A binder for this globin had to cover a patch of nonpolar side chains while accommodating the arginines scattered around it. Burying nonpolar surface is generally favorable, but burying a charge without a partner is costly, and here the two lay side by side.

Target sequence: MDHLTRAQCLHSLDLLVGQEDAFAHAFFPLLFARAPELRVLFGDNIDDPTQQVRVLYRMMMAFAGNDVTLIAGLRLIGFRLAMRGLGADQAELMANTLIGTLKRQLGNSWQSDFAFAWRIEKEDALDAMALGADLMAA

Starting minibinder, 64 residues: MEELFSSDEYDSLLKTFLKHVVEDVKEELRENDPGISDDDIDEIVEEVVDFLFEMSEFFDFFFN

All structures and outcomes below came from computational prediction rather than measurement, so real binding may differ.

The starting binder used two helices. On the first, F17 lay against target R75, L76, F79 and L135. On the second, F51, L52, M55, F58 and F59 formed a nonpolar strip. Binder D24, E54 and D60 made salt bridges to target R75, R58 and R80, respectively. Each mutant was made from, and compared with, the best design so far, called the reference.

## Mutant 1: positions 2, 21 and 54

E2W/V21N/E54A was predicted to be deleterious. Binder E2 and V21 had only grazed the target, whereas E54 had paired with target R58. Alanine cannot keep that salt bridge, a plausible cost, but the mutant could not be placed reliably enough to read its contacts.

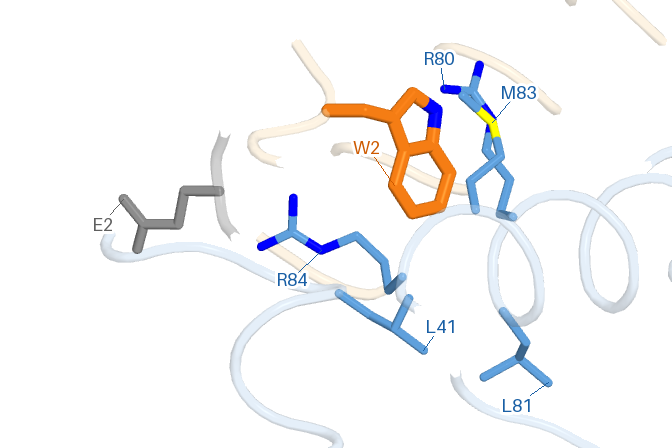
E2W overlaid on the earlier pose, with the old side chain gray, the new one orange, and target residues including R80, M83 and R84 blue. These views use one predicted model apiece and draw its polar contacts as dashes; the text follows the consensus of the predictions, so the two can differ.

## Mutant 2: positions 48 and 64

The prediction for V48E/N64Y was deleterious. Binder V48 had lightly touched target V68, T69 and A72, while N64 had no lasting contact. No dependable pose emerged, though a carboxylate may have been poorly suited to that uncharged patch.

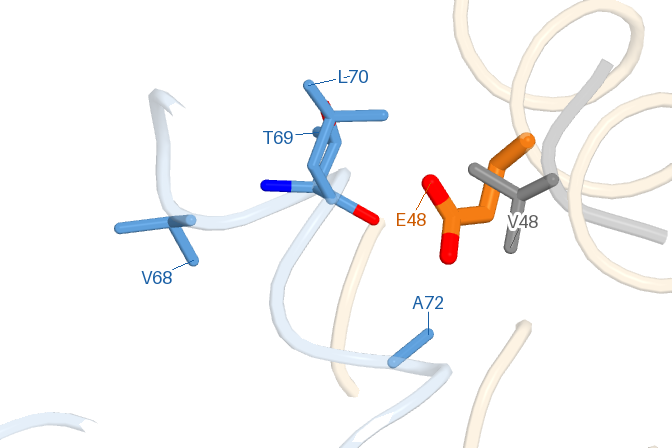
V48E beside target V68, T69, L70 and A72.

## Mutant 3: positions 2, 4 and 17

E2R/L4V/F17L was predicted to be deleterious, leaving the starting design as the reference. Binder E2 and L4 had been marginal loop contacts, but F17 had spanned four target residues. A smaller leucine might cover them less well, although the new arrangement was uncertain.

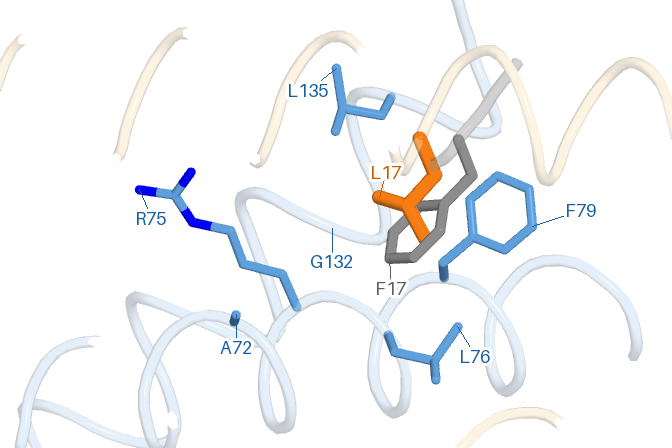
F17L among target R75, L76, F79 and L135.

## Mutant 4: positions 14, 58 and 63

L14F/F58I/F63L was predicted to be beneficial and became the reference. Binder F14 rested on target L76, which leucine had only brushed, and neighboring L13 gained target F79. On the second helix, I58 kept target V55 and R58 but lost R54, and L63 loosened from target R84. Fuller packing along the first helix may have outweighed those losses, though no edit was tested alone.

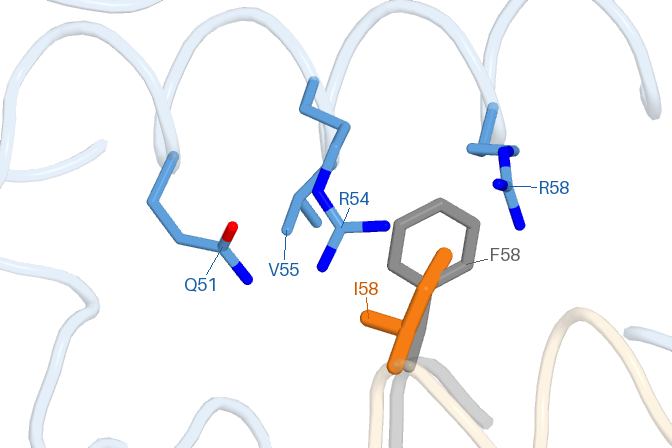
F58I beside target Q51, R54, V55 and R58.

## Mutant 5: positions 3, 14 and 56

E3N/F14M/S56G came out neutral in the prediction and was not kept. Binder N3 remained peripheral, M14 preserved the contact with target L76, and G56 gave up a hydrogen bond to target R80. That bond was apparently dispensable here, or its loss was offset, perhaps by new packing of binder D24 against target R75.

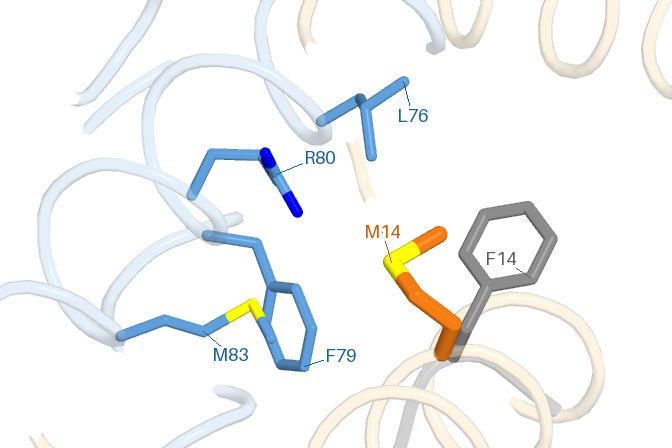
F14M near target L76, F79, R80 and M83.

## Mutant 6: positions 13, 17 and 51

A strongly deleterious effect was predicted for L13M/F17Q/F51Q. Binder L13 and F17 had shared the patch around target F79, while F51 had covered target A62 and T69. The mutant had no reliable placement. Exchanging two aromatic rings for polar amides probably removed nonpolar packing from both helices at once.

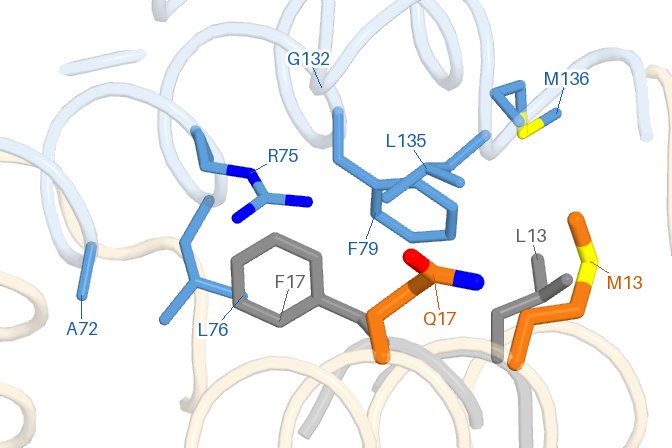
F17Q and L13M with target L76, F79, L135 and M136.

## Mutant 7: positions 5, 10 and 55

F5Y/Y10L/M55L was predicted to be beneficial, and all three edits were carried forward. Binder Y5 and L10 kept their predecessors' partners, including target M83. L55 retained target G73 and L76 and traded I77 for M59. Nearby, binder F51 left target A62 for M59 and L70, and binder V48 gained target T69. The benefit may have come from this repacking of the second helix, but the edits' shares could not be separated.

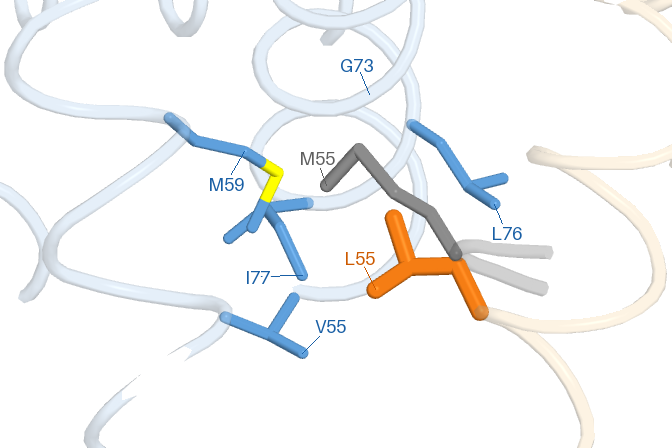
M55L among target M59, G73, L76 and I77.

## Mutant 8: positions 5, 51 and 55

For Y5F/F51Y/L55F, the predicted effect was strongly deleterious. Binder position 5 kept its contacts. Y51 lost target M59 and G73, while F55 also lost target M59 and reached R58 and I77 instead. Enlarging two side chains one helical turn apart may have spoiled their fit against the shallow surface at target G73.

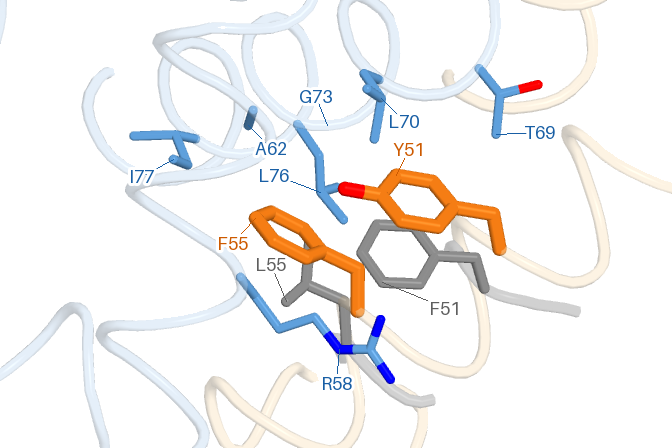
F51Y and L55F with target R58, T69, G73 and I77.

## Mutant 9: positions 17, 52 and 59

F17Y/L52H/F59L was predicted to be strongly deleterious. In the reference, binder L52 had covered target A72 and L76, and F59 had nestled among target F42, Q52, V55 and L56. Added polarity at binder positions 17 and 52, or the lost ring at 59, could each have hurt, and there was no trustworthy pose to distinguish them.

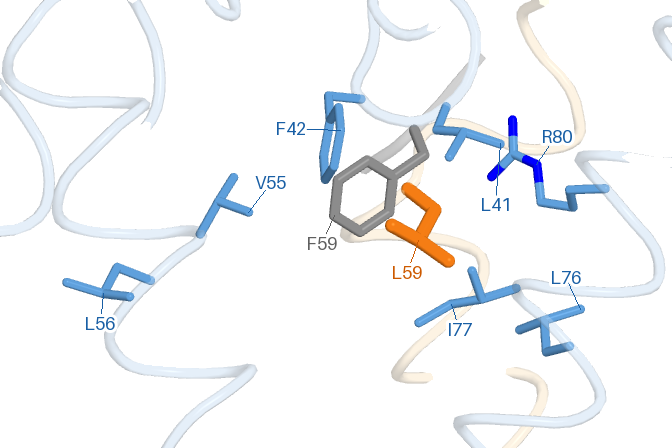
F59L near target L41, F42, V55 and L56.

## Mutant 10: positions 51 and 62

The pair F51Y/F62L was predicted to be deleterious. Binder position 62 had no steady partner before or after. Y51 lost target M59, as did binder L55, and a salt bridge gained between binder E54 and target R58 did not rescue the mutant. The added hydroxyl may have fitted poorly in largely nonpolar surroundings.

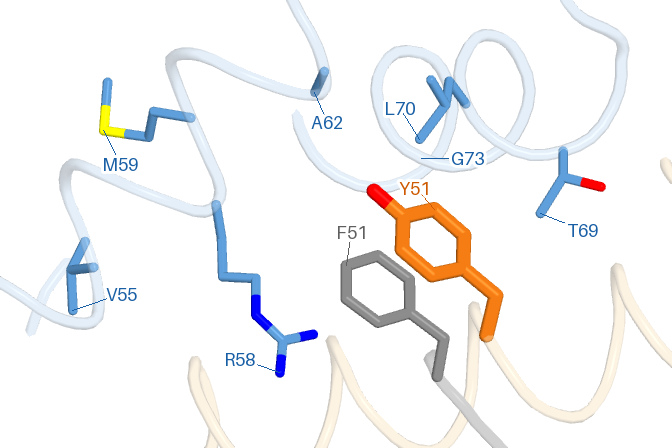
F51Y among target M59, T69, L70 and G73.

## Mutant 11: positions 24, 59 and 61

The model rated D24E/F59N/F61Q strongly deleterious. Binder E24 preserved the salt bridge to target R75. However, N59 only skimmed target F42 and V55, where the ring had packed, and Q61 lost target L76 and R80. The two amides seemed unable to replace the nonpolar surface of the phenylalanines.

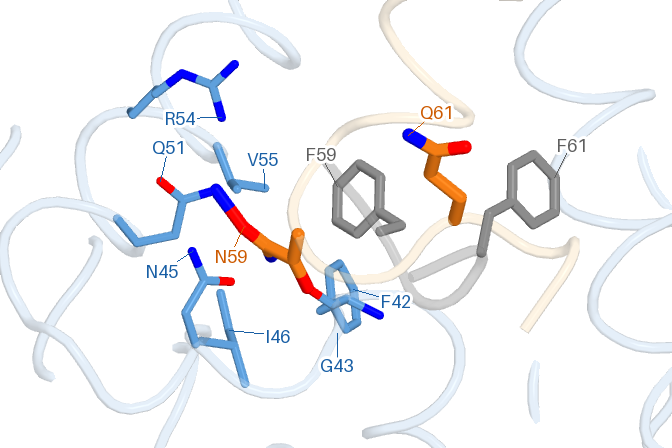
F59N and F61Q with target F42, G43, Q51 and V55.

## Mutant 12: positions 47 and 61

E47L/F61K was predicted to be deleterious. Binder position 47 lost only a faint contact with target T69, but K61 gave up the packing on target L76 and R80. A positive lysine would be an unlikely partner for that arginine, which may explain why it did not take the ring's place.

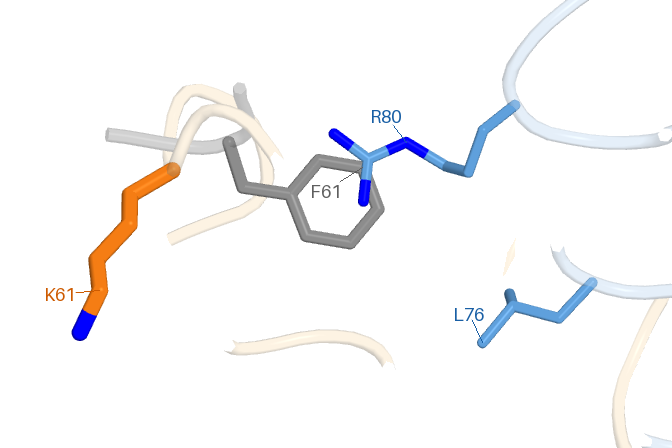
F61K with target L76 and R80.

## Mutant 13: positions 17, 44 and 58

With F17L/I44F/I58V, the prediction was strongly deleterious. Binder I44 had scarcely reached target V68, while I58 had lain against target Q51 and Q52, with a backbone hydrogen bond to the latter. As in mutant 3, a design carrying F17L could not be positioned with confidence, suggesting that the ring mattered without isolating its role.

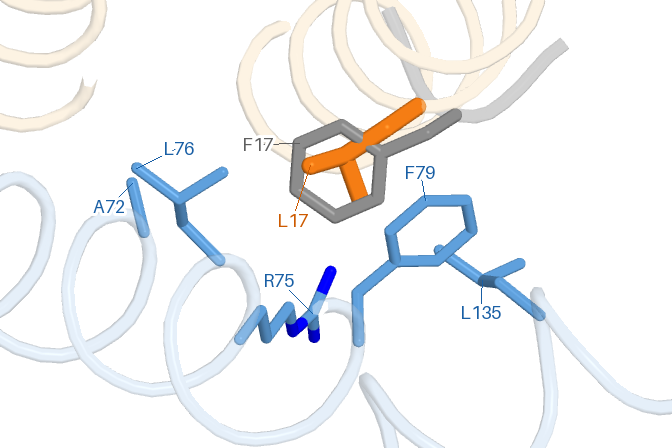
F17L beside target A72, R75, L76, F79 and L135.

## Mutant 14: positions 55 and 58

L55F/I58H was predicted to be strongly deleterious. Binder H58 moved from target Q51 and Q52 to R54, V55 and R58. As in mutant 8, F55 lost target M59, and binder position 51 lost target M59 and G73. This time position 51 was unedited, hinting that a ring at 55 displaced its neighbor.

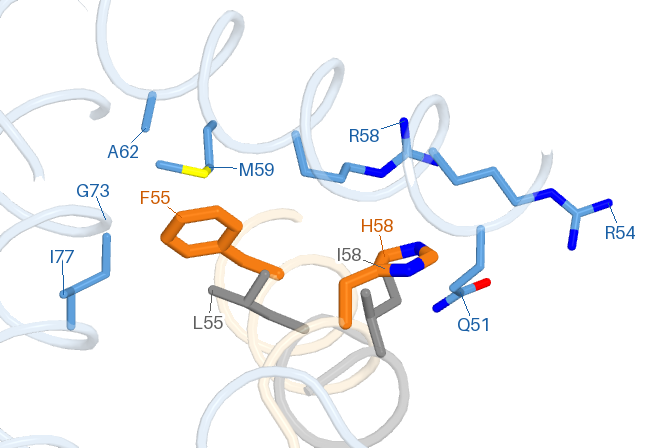
L55F and I58H with target R54, R58, M59 and I77.

## Mutant 15: positions 13, 61 and 63

A deleterious effect was predicted for L13F/F61Y/L63E. Binder F13 kept target M136 but lost F79, Y61 left target L76 and R80, and position 63 stayed unengaged. Binder F51 and L55 also lost target M59, so the cost may have been spread across the interface.

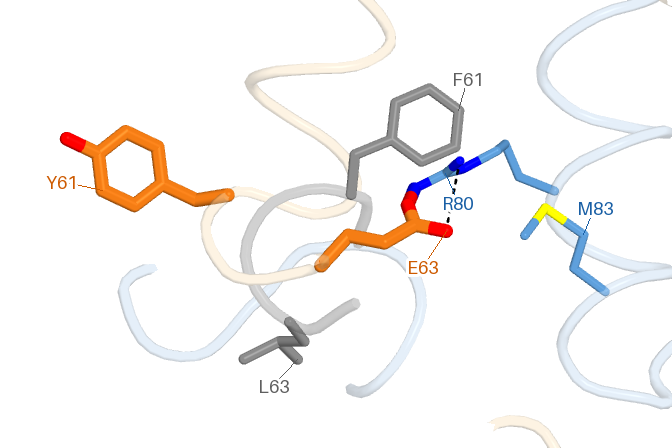
F61Y and L63E near target R80 and M83, with the old binder overlaid on the new pose.

## Mutant 16: positions 17 and 61

F17Q/F61W was predicted to be deleterious. The binder shifted, and W61 added packing on target L41 and I77, plus a hydrogen bond to the L41 backbone. Meanwhile, Q17 exchanged target R75 and L135 for M83, and binder Y5 lost target M83 and M136. The tryptophan's local gains apparently failed to offset the losses elsewhere.

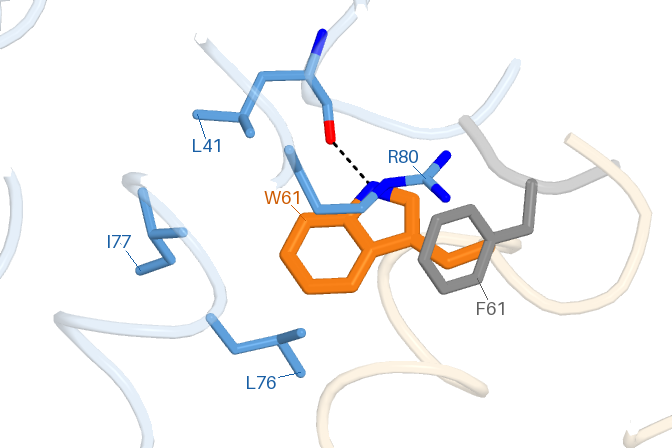
F61W among target L41, L76, I77 and R80.

## Mutant 17: positions 56 and 62

S56N/F62L was predicted to be beneficial and replaced mutant 7 as the reference. Where serine had merely brushed target L76, binder N56 formed a hydrogen bond to target R80. Position 62, previously unengaged, now lay against target F42, N45, I46 and Q51, with a backbone hydrogen bond to N45. F62L had made no such contacts in mutant 10, so its contribution seemed to depend on the accompanying edit.

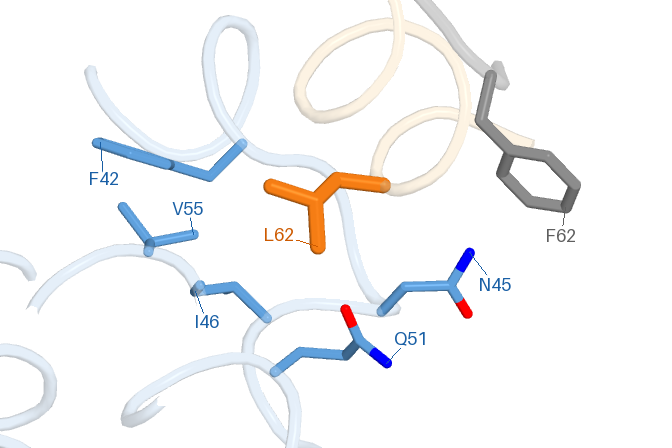
F62L with target F42, N45, I46 and Q51, the old binder overlaid on the new pose.

## Mutant 18: positions 54, 55 and 59

The predicted effect of E54R/L55E/F59H was strongly deleterious. Binder R54 put a positive charge beside target R58, where a salt bridge had been. E55 paired with that arginine instead, abandoning target M59, G73 and L76. H59 hydrogen-bonded to target R80 but lost L41, F42 and I77, and the binder shifted. The new polar bonds probably could not repay the repulsion and lost packing.

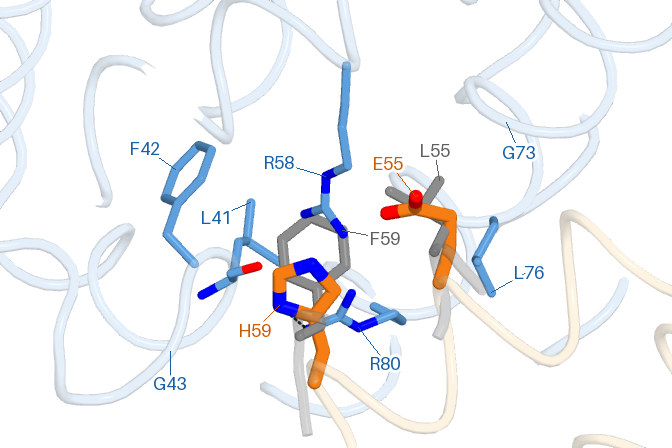
F59H and L55E with target F42, R58, L76 and R80.

## What the predictions favored

The best design was mutant 17, predicted to be far better than the start and carrying F5Y/Y10L/L14F/M55L/S56N/F58I/F62L/F63L. Its interface was modelled with confidence.

Final sequence: MEELYSSDELDSLFKTFLKHVVEDVKEELRENDPGISDDDIDEIVEEVVDFLFELNEIFDFLLN

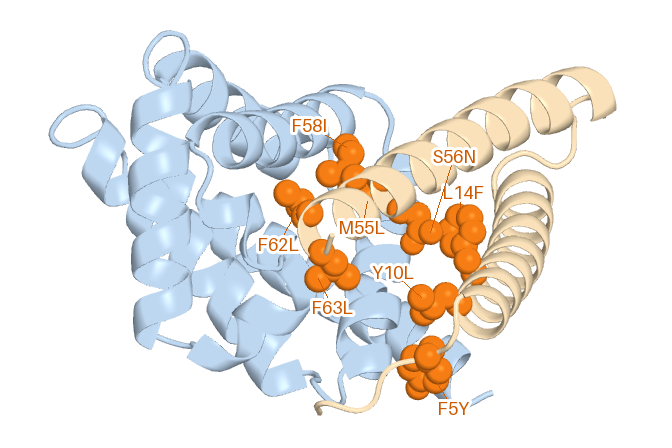
The final complex, with the target pale blue, the binder pale orange, and side chains that differ from the start as orange spheres.

Because edits came in groups, preferences at single positions remained inferences. On the binder's first helix, the predictions favored phenylalanine at 17, supported by L13 and F14, over the patch formed by target L76, F79, L135 and M136. On the second, they favored F51, L52 and L55 around target G73, and F59 against target L41, F42, I77 and R80. Phenylalanine was also retained at binder position 61, and L62, in the company of N56, extended the interface toward target N45 and I46.

Around this core, the favored design gave target arginines polar partners: binder D24 and E28 for R75, binder E54 for R58, and binder N56 and D60 for R80. The predictions disfavored designs with smaller or more polar residues at binder positions 17 and 59, tyrosine or glutamine at 51, a ring or charge at 55, or a positive charge facing an arginine. Overall, they favored closely fitted nonpolar side chains in the center, with acids and hydrogen-bonding groups at the rim.